Nanobody substitutions against a DUF86 domain-containing protein

The target is a DUF86 domain-containing protein from Microthrixaceae.

Target sequence: MTPVEPNPDVVIRRLRMMRDALDTLDGFRGVDVAQLNDDPVARAAVERLLQVIVGLAFDINAHLVAKTLGRSPETGRASFHDLVEAGVLDEALAATLAPSAGLRNVLVHHYVDLRMDLIADAVRTVGDGFPAYITAVARYLDPS

Starting nanobody, numbered sequentially along the chain: EVQLVESGGGLVQAGGSLRLSCVASGISIRLIPLAWYRQPPGNERDWVATIRGSRTRYADSVKGRFTVSRDNAKNTLYLQMNSLEPEDTATYYCWDELLRIWGQGTLVTVSS

Structure prediction before any mutation:
């Protein structure tokens, strides 16, 4: 499969969407399990924001892996490590971000037995890690 | 480390002109949405202008007088300020909208 040459503006647009979602997620910093259990509107908002952020990352990762390595990632988790091979992320950042792949699967597929402690923790860990992801990808797209 | 450094501020007479520069290091500005803000003495930071790609937007108070632009080769954002008024007196800041990074500011004083 021959990769299509990406338009850097398309990747930047996704990064801006991710930044906007992260800014909105910041309003839920400090949310605890009791708040999530007692406020289904806040719970739905947090879950959706987390899905959006991770989904944008998968889209960007798949795009960059195709361009730089000529292949598709095996999994969403692997796609972060593929970006280390491509020179986009360092290993420490990839290791920090890769667990978010499991979060998206839990959010999409496990509506009956959703662990609110994982969701509350994810607000912090996604909110802390993905700003660095944005910086790393932006630098890669247009190195000085 | 990504840094933004503003320069070009100073004292200017009302009706005069001044050009501010914001030099970026650690990242190319070509693709990045950038903005100018200003903080009048004793007040909050106010939005002045934004540049995204080829599109520019301006606060109503500066339209027709201020022009934002960039020079990708110099990795520099500019704010051309014409027909300056004493109300334009402020510290002017460069803002990277994608990375959420401020510069340290440059002071513009417009005397009557």

Every structure here, and every gain, loss or lack of change, comes from computation rather than measurement.

The first trial puts arginine in place of the binder's Gly53, a CDR2 residue with no consistent contact with the target. Predicted binding stays about the same. The new side chain lies against the target's Asp9 and forms a salt bridge with it, and the binder's Ser28 picks up the target's Ser144. An exposed charge pair may only just repay the cost of shedding water and ordering a long side chain. The starting design remains the parent sequence.

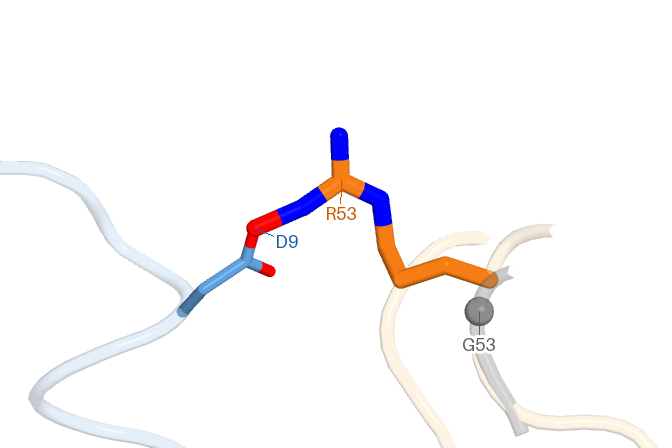
Arginine in place of Gly53 near Asp9, with the old residue in gray, the new one in orange and the target in blue. Only one of the repeated predictions is pictured each time, with dashes for its possible hydrogen bonds; the text follows the consensus of the predictions, so the two can differ.

The second trial combines arginine in place of Gly53 with tryptophan in place of Arg52, whose positive charge sits near the target's Arg16. This design is predicted to bind more tightly. Trp52 rests against the target's Ile12 and Arg13, while Arg53 pairs with Asp9. Since Arg53 alone made little difference, the tryptophan probably drives the gain, removing a repulsion and offering a broad ring to nonpolar surface. Both substitutions enter the parent sequence.

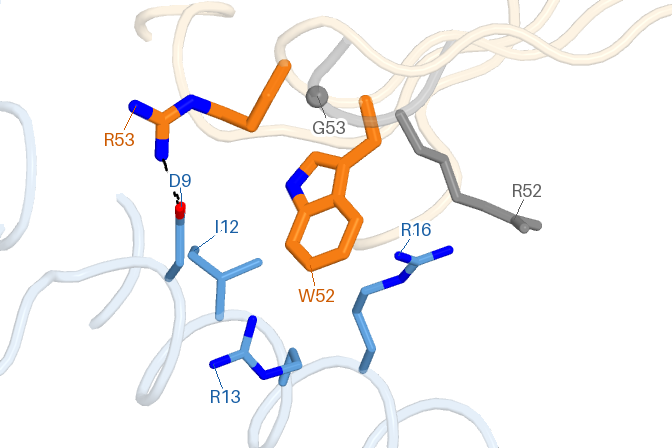
Tryptophan in place of Arg52 and arginine in place of Gly53, with the target's Asp9, Ile12, Arg13 and Arg16.

Next comes isoleucine in place of Arg53, the partner of the target's Asp9. The modelled interaction gets weaker. Ile53 only grazes Asp9, and the binder's Leu31 loses contact with the target's Asp142. With Trp52 beside it, the arginine's salt bridge does seem useful, and Arg53 stays.

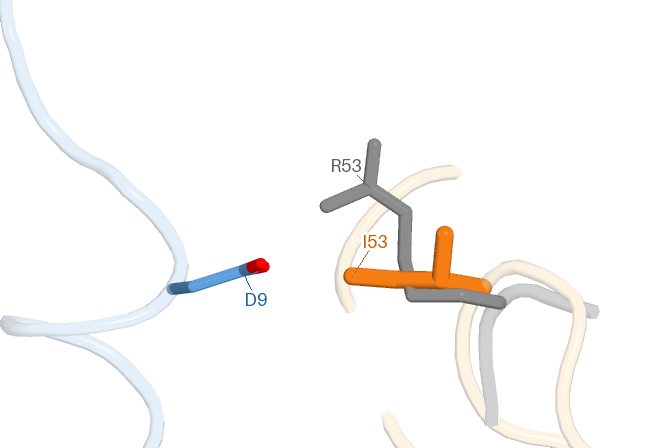
Isoleucine in place of Arg53, with the target's Asp9.

The fourth trial moves to CDR3, with tryptophan in place of Glu97 and tyrosine in place of Leu99. In the parent sequence, Glu97 forms a salt bridge with the target's Arg16, and Leu99 lies against its Ile134 and Thr135. The pair is computed to be strongly unfavorable. No reliable binding arrangement emerges, so there are no new contacts to interpret. The lost charge pair or the bulk of two rings could be responsible, and neither substitution is kept.

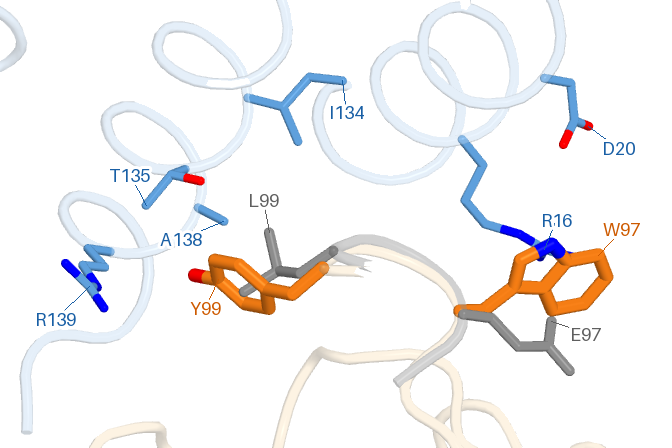
Tryptophan in place of Glu97 and tyrosine in place of Leu99, with target residues including Arg16, Ile134 and Thr135.

The fifth trial uses isoleucine in place of Leu98 and lysine in place of Arg100. Leu98 touches the target's Leu15, Arg16 and Ile134. Arg100 bridges to the target's Asp20 and Asp23 and lies along its Arg19, despite their shared charge. The design is predicted to bind much more weakly. Lys100 keeps both salt bridges, while Ile98 trades Ile134 for Ile12. The altered branching may fit poorly, or lysine may be an inadequate stand-in for arginine's flat, multiply hydrogen-bonding tip. The two cannot be separated, and the parent sequence stands.

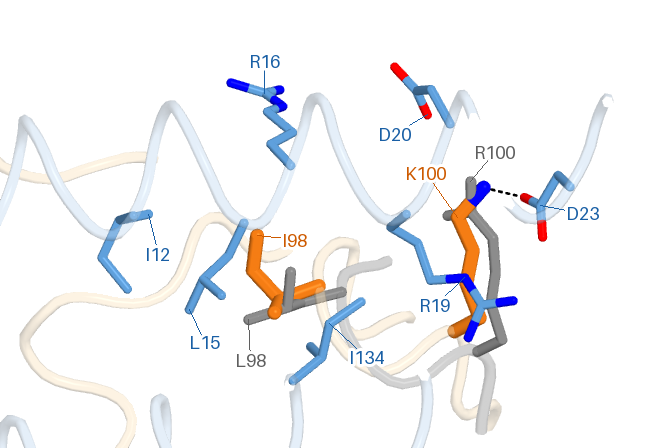
Isoleucine in place of Leu98 and lysine in place of Arg100, with target residues including Leu15, Asp20, Asp23 and Ile134.

In CDR1, the sixth trial places isoleucine where Ser28 touches and hydrogen bonds to the target's Asp142. The modelled interaction gets much weaker. Ile28 still meets Asp142, but the hydrogen bond is gone, and the binder's Trp52 loses the target's Arg13. Covering a carboxylate with hydrocarbon while removing one of its partners is probably costly. Ser28 is retained.

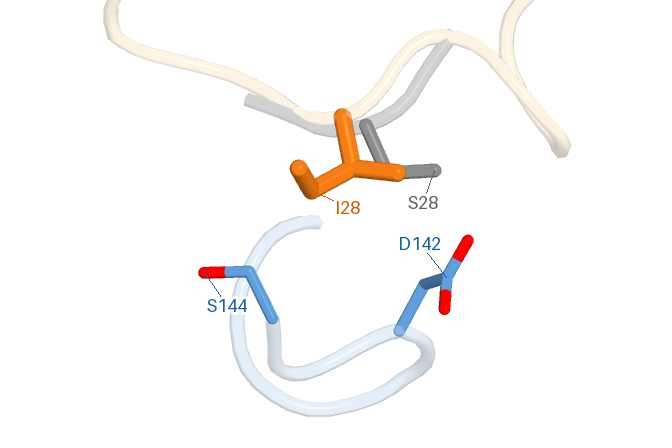
Isoleucine in place of Ser28, with the target's Asp142 and Ser144.

The seventh trial tests leucine in place of Ser28, again replacing that hydrogen bond donor to the target's Asp142. It is computed to be very unfavorable and is dropped. Leu28 reaches the target's Pro143 as well as Asp142, but the added contact does not compensate. Two differently branched side chains giving the same result suggests that the small hydroxyl-bearing residue is what suits this spot.

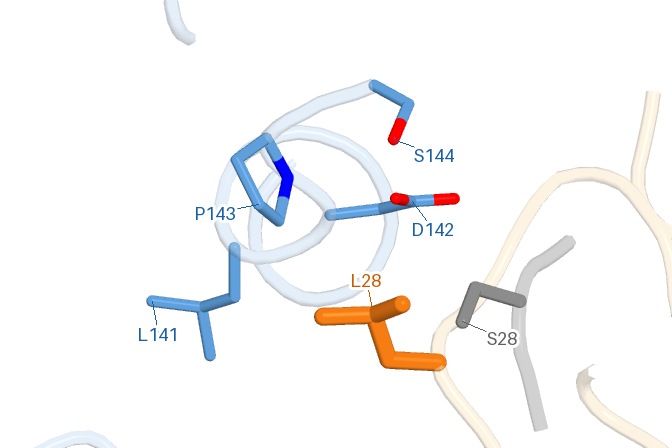
Leucine in place of Ser28, with the target's Leu141, Asp142, Pro143 and Ser144.

The eighth trial has asparagine in place of Leu99, the CDR3 residue against the target's Ile134 and Thr135. Predicted binding is essentially unchanged. Asn99 gives up the nonpolar contacts and hydrogen bonds to Thr135, apparently an even trade at a threonine that offers both a methyl and a hydroxyl. The parent sequence keeps Leu99.

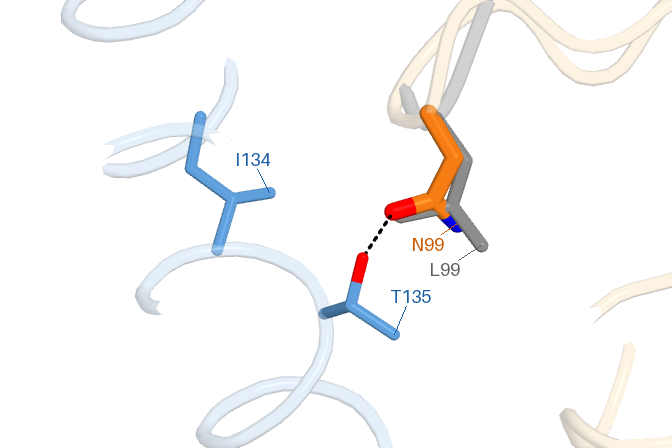
Asparagine in place of Leu99, with the target's Ile134 and Thr135.

The ninth trial brings serine in place of Arg30 and glutamine in place of Arg53. These arginines form salt bridges with the target's Asp142 and Asp9, respectively. The design is predicted to bind far more weakly, and the model cannot place it with confidence. Losing two charged anchors at once is a plausible cause, though their shares are unknown. Both arginines stay.

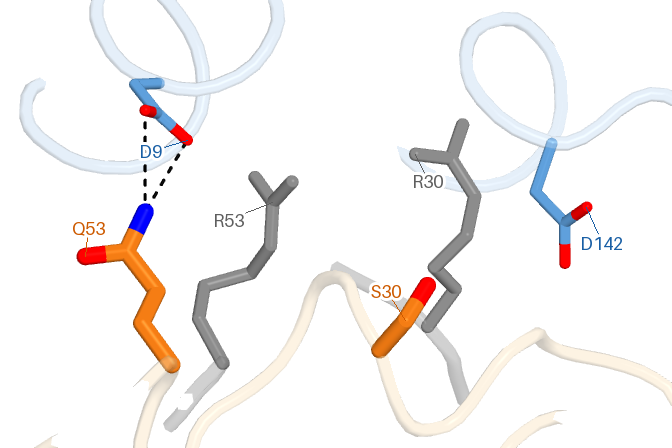
Serine in place of Arg30 and glutamine in place of Arg53, with the target's Asp9 and Asp142.

The tenth trial pairs methionine in place of Leu31 with glutamine in place of Arg100. Leu31 nestles among the target's Pro8, Ile12, Leu141 and Asp142, and Arg100 bridges to its Asp20 and Asp23. Together the substitutions are computed to be strongly unfavorable. Met31 misses Leu141, and Gln100 stays along Arg19 but has a hydrogen bond to Asp23 instead of the salt bridges. The binder's Arg55 also comes near the like-charged Arg13 of the target. Any of these could contribute, and the parent sequence is unchanged.

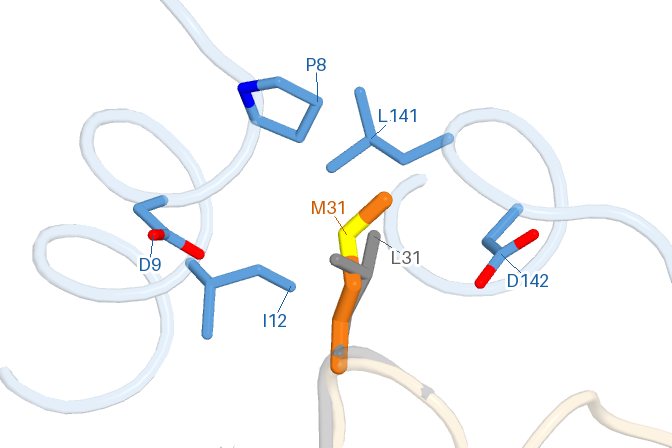
Methionine in place of Leu31, with the target's Pro8, Asp9, Ile12, Leu141 and Asp142.

The eleventh trial tries leucine in place of Glu97, the partner of the target's Arg16. The modelled interaction gets weaker. The nanobody adopts a different pose, with Leu97 against the target's Thr135 and Ala138. The salt bridge may therefore help set the binder's orientation, which would also fit the trial that included tryptophan here. Glu97 is kept.

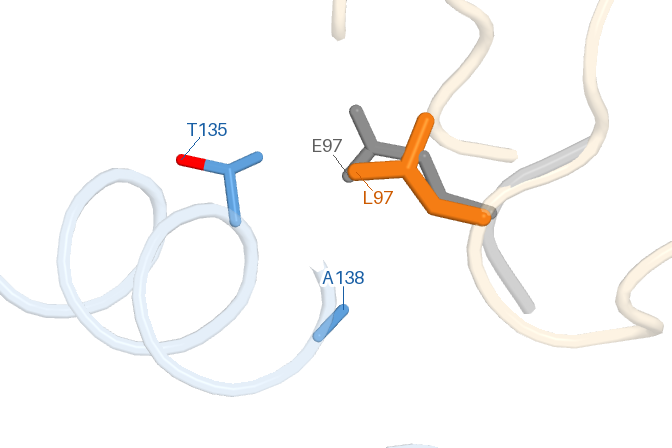
Leucine in place of Glu97 near the target's Thr135 and Ala138, with the old binder overlaid on the new pose.

The twelfth trial is isoleucine in place of Arg30, which lies against the target's Asp142 and pairs with its charge. The design is predicted to bind much more weakly, with no dependable model of the complex. Because this substitution comes alone, it points to Arg30 as an anchor, most likely through its salt bridge. Arg30 remains.

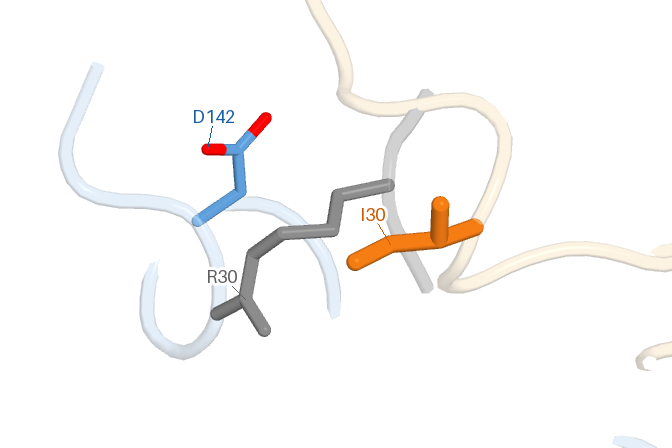
Isoleucine in place of Arg30, with the target's Asp142.

The thirteenth trial puts leucine in place of Ile32, a CDR1 residue that only brushes the target's Ile12 and Ala138. The modelled interaction gets stronger. Leu32 touches the same residues just as lightly, so its own contacts do not explain the gain. The binder's Ile27 now meets the target's Ala138, however, which suggests that the loop may settle a little differently. Leu32 joins the parent sequence.

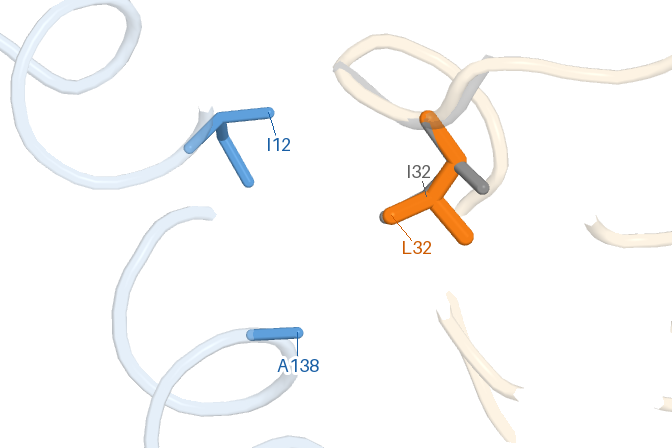
Leucine in place of Ile32, with the target's Ile12 and Ala138.

The fourteenth trial has serine in place of Leu31 and proline in place of Leu98. The first leucine contacts the target's Pro8, Ile12, Leu141 and Asp142, and the second its Leu15, Arg16 and Ile134. The combination is computed to be unfavorable. The pose changes, with Ser31 hydrogen bonding to the target's Asp23 and Asp26, and Pro98 touching Ile134 and hydrogen bonding to Thr135 through its backbone. These polar contacts apparently fail to replace the lost hydrophobic fit, and both leucines stay.

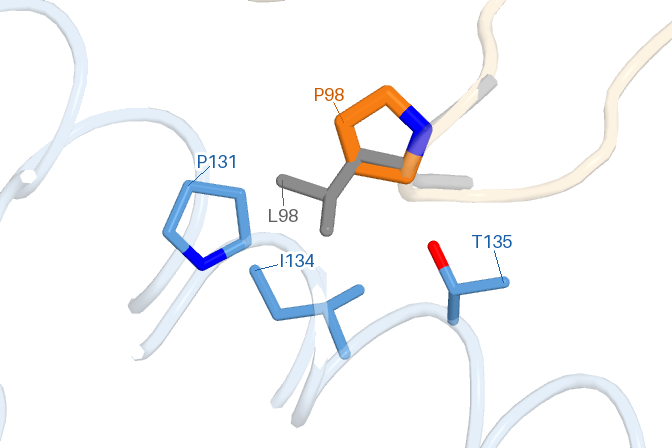
Proline in place of Leu98 near the target's Pro131, Ile134 and Thr135, with the old binder overlaid on the new pose.

The fifteenth trial uses proline in place of Trp52, whose ring covers the target's Ile12 and Arg13. The modelled interaction gets far weaker. Pro52 makes no lasting contact with the target. Losing the ring's surface is the likely reason, though proline could also distort CDR2. The parent sequence keeps Trp52.

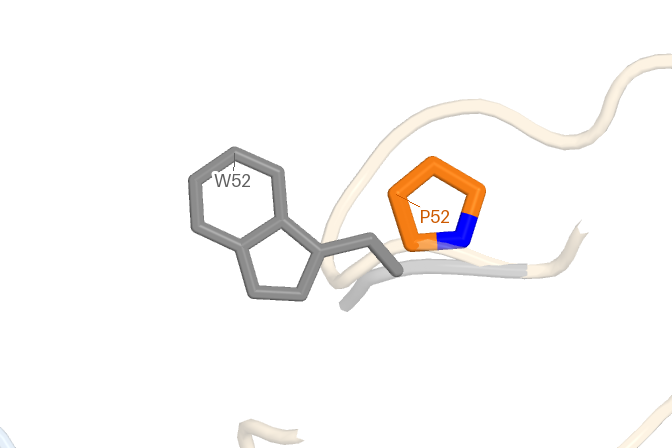
Proline in place of Trp52, with the old binder overlaid on the new pose and no target residue near enough to draw.

The sixteenth trial combines histidine in place of Arg30 with tyrosine in place of Arg100, replacing the salt bridge partners of the target's Asp142 and of its Asp20 and Asp23. This design is predicted to bind much more weakly. His30 hydrogen bonds to Asp142, Tyr100 lies against Arg19 and Asp23, and the binder's Trp52 gains contact with the target's Arg16. Both sites remain occupied but lose their charge pairing, which probably accounts for the drop. Neither substitution is carried forward.

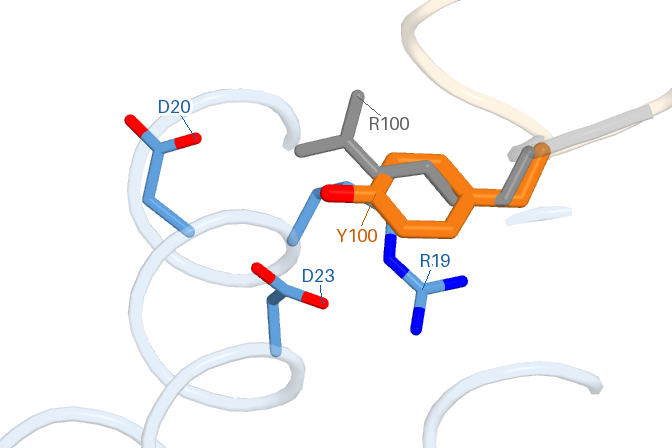
Tyrosine in place of Arg100, with the target's Arg19, Asp20 and Asp23.

The seventeenth trial tests phenylalanine in place of Leu98, which sits against the target's Leu15, Arg16 and Ile134. The substitution is computed to be strongly unfavorable, and the binder's placement becomes uncertain. The ring may be too large for the space. With the earlier isoleucine and proline designs, this suggests that shape matters here as well as hydrophobicity. Leu98 stays.

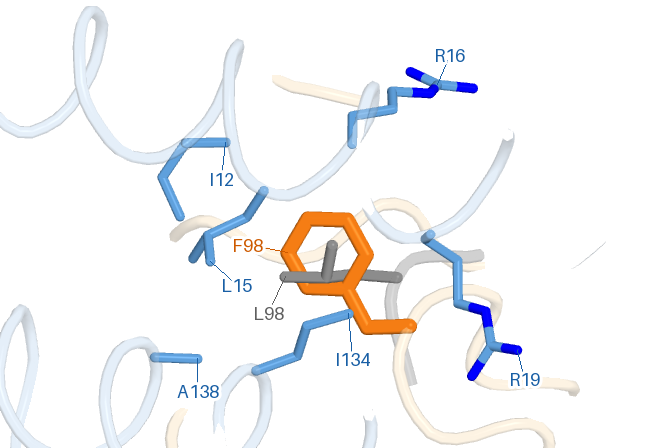
Phenylalanine in place of Leu98, with target residues including Leu15, Arg16 and Ile134.

The best design overall comes from the thirteenth trial, with leucine in place of Ile32, tryptophan in place of Arg52 and arginine in place of Gly53. It is predicted to bind much more tightly than the starting nanobody, and its interface is modelled with confidence.

Final sequence: EVQLVESGGGLVQAGGSLRLSCVASGISIRLLPLAWYRQPPGNERDWVATIWRSRTRYADSVKGRFTVSRDNAKNTLYLQMNSLEPEDTATYYCWDELLRIWGQGTLVTVSS

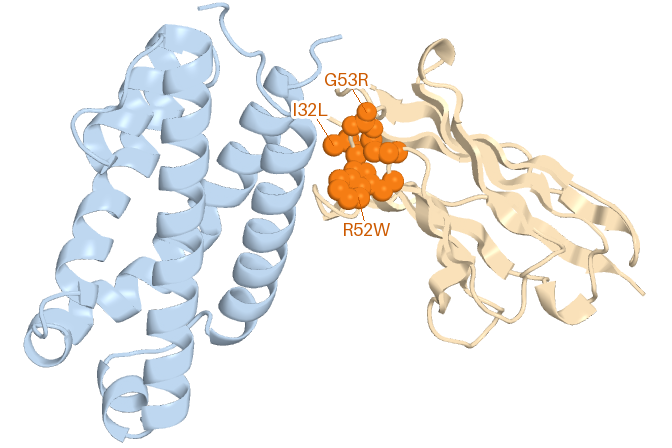
The final complex, with the target in pale blue, the binder in pale orange and the side chains that differ from the start as orange spheres.

Against this target, the predictions favor closely fitted nonpolar side chains flanked by matched charges. The binder's Leu31 and Leu98 occupy the helical surface formed by the target's Pro8, Ile12, Leu15, Ile134 and Leu141, and Trp52 covers its Ile12 and Arg13. Around them, the binder's Arg30 and Ser28 hold the target's Asp142, Arg53 pairs with Asp9, Glu97 with Arg16, and Arg100 with Asp20 and Asp23. The case for Leu31 and Arg100 is less direct, since each is only ever changed alongside another residue. Leucine is preferred to isoleucine at binder position 32, and position 99 accepts leucine or asparagine.

The predictions disfavor hydrophobic replacements at binder positions 28, 30, 53 and 97, proline at 52 and phenylalanine at 98. They also suggest avoiding a positive charge beside the target's Arg16, and giving up established salt bridges or hydrogen bonds merely to touch more surface.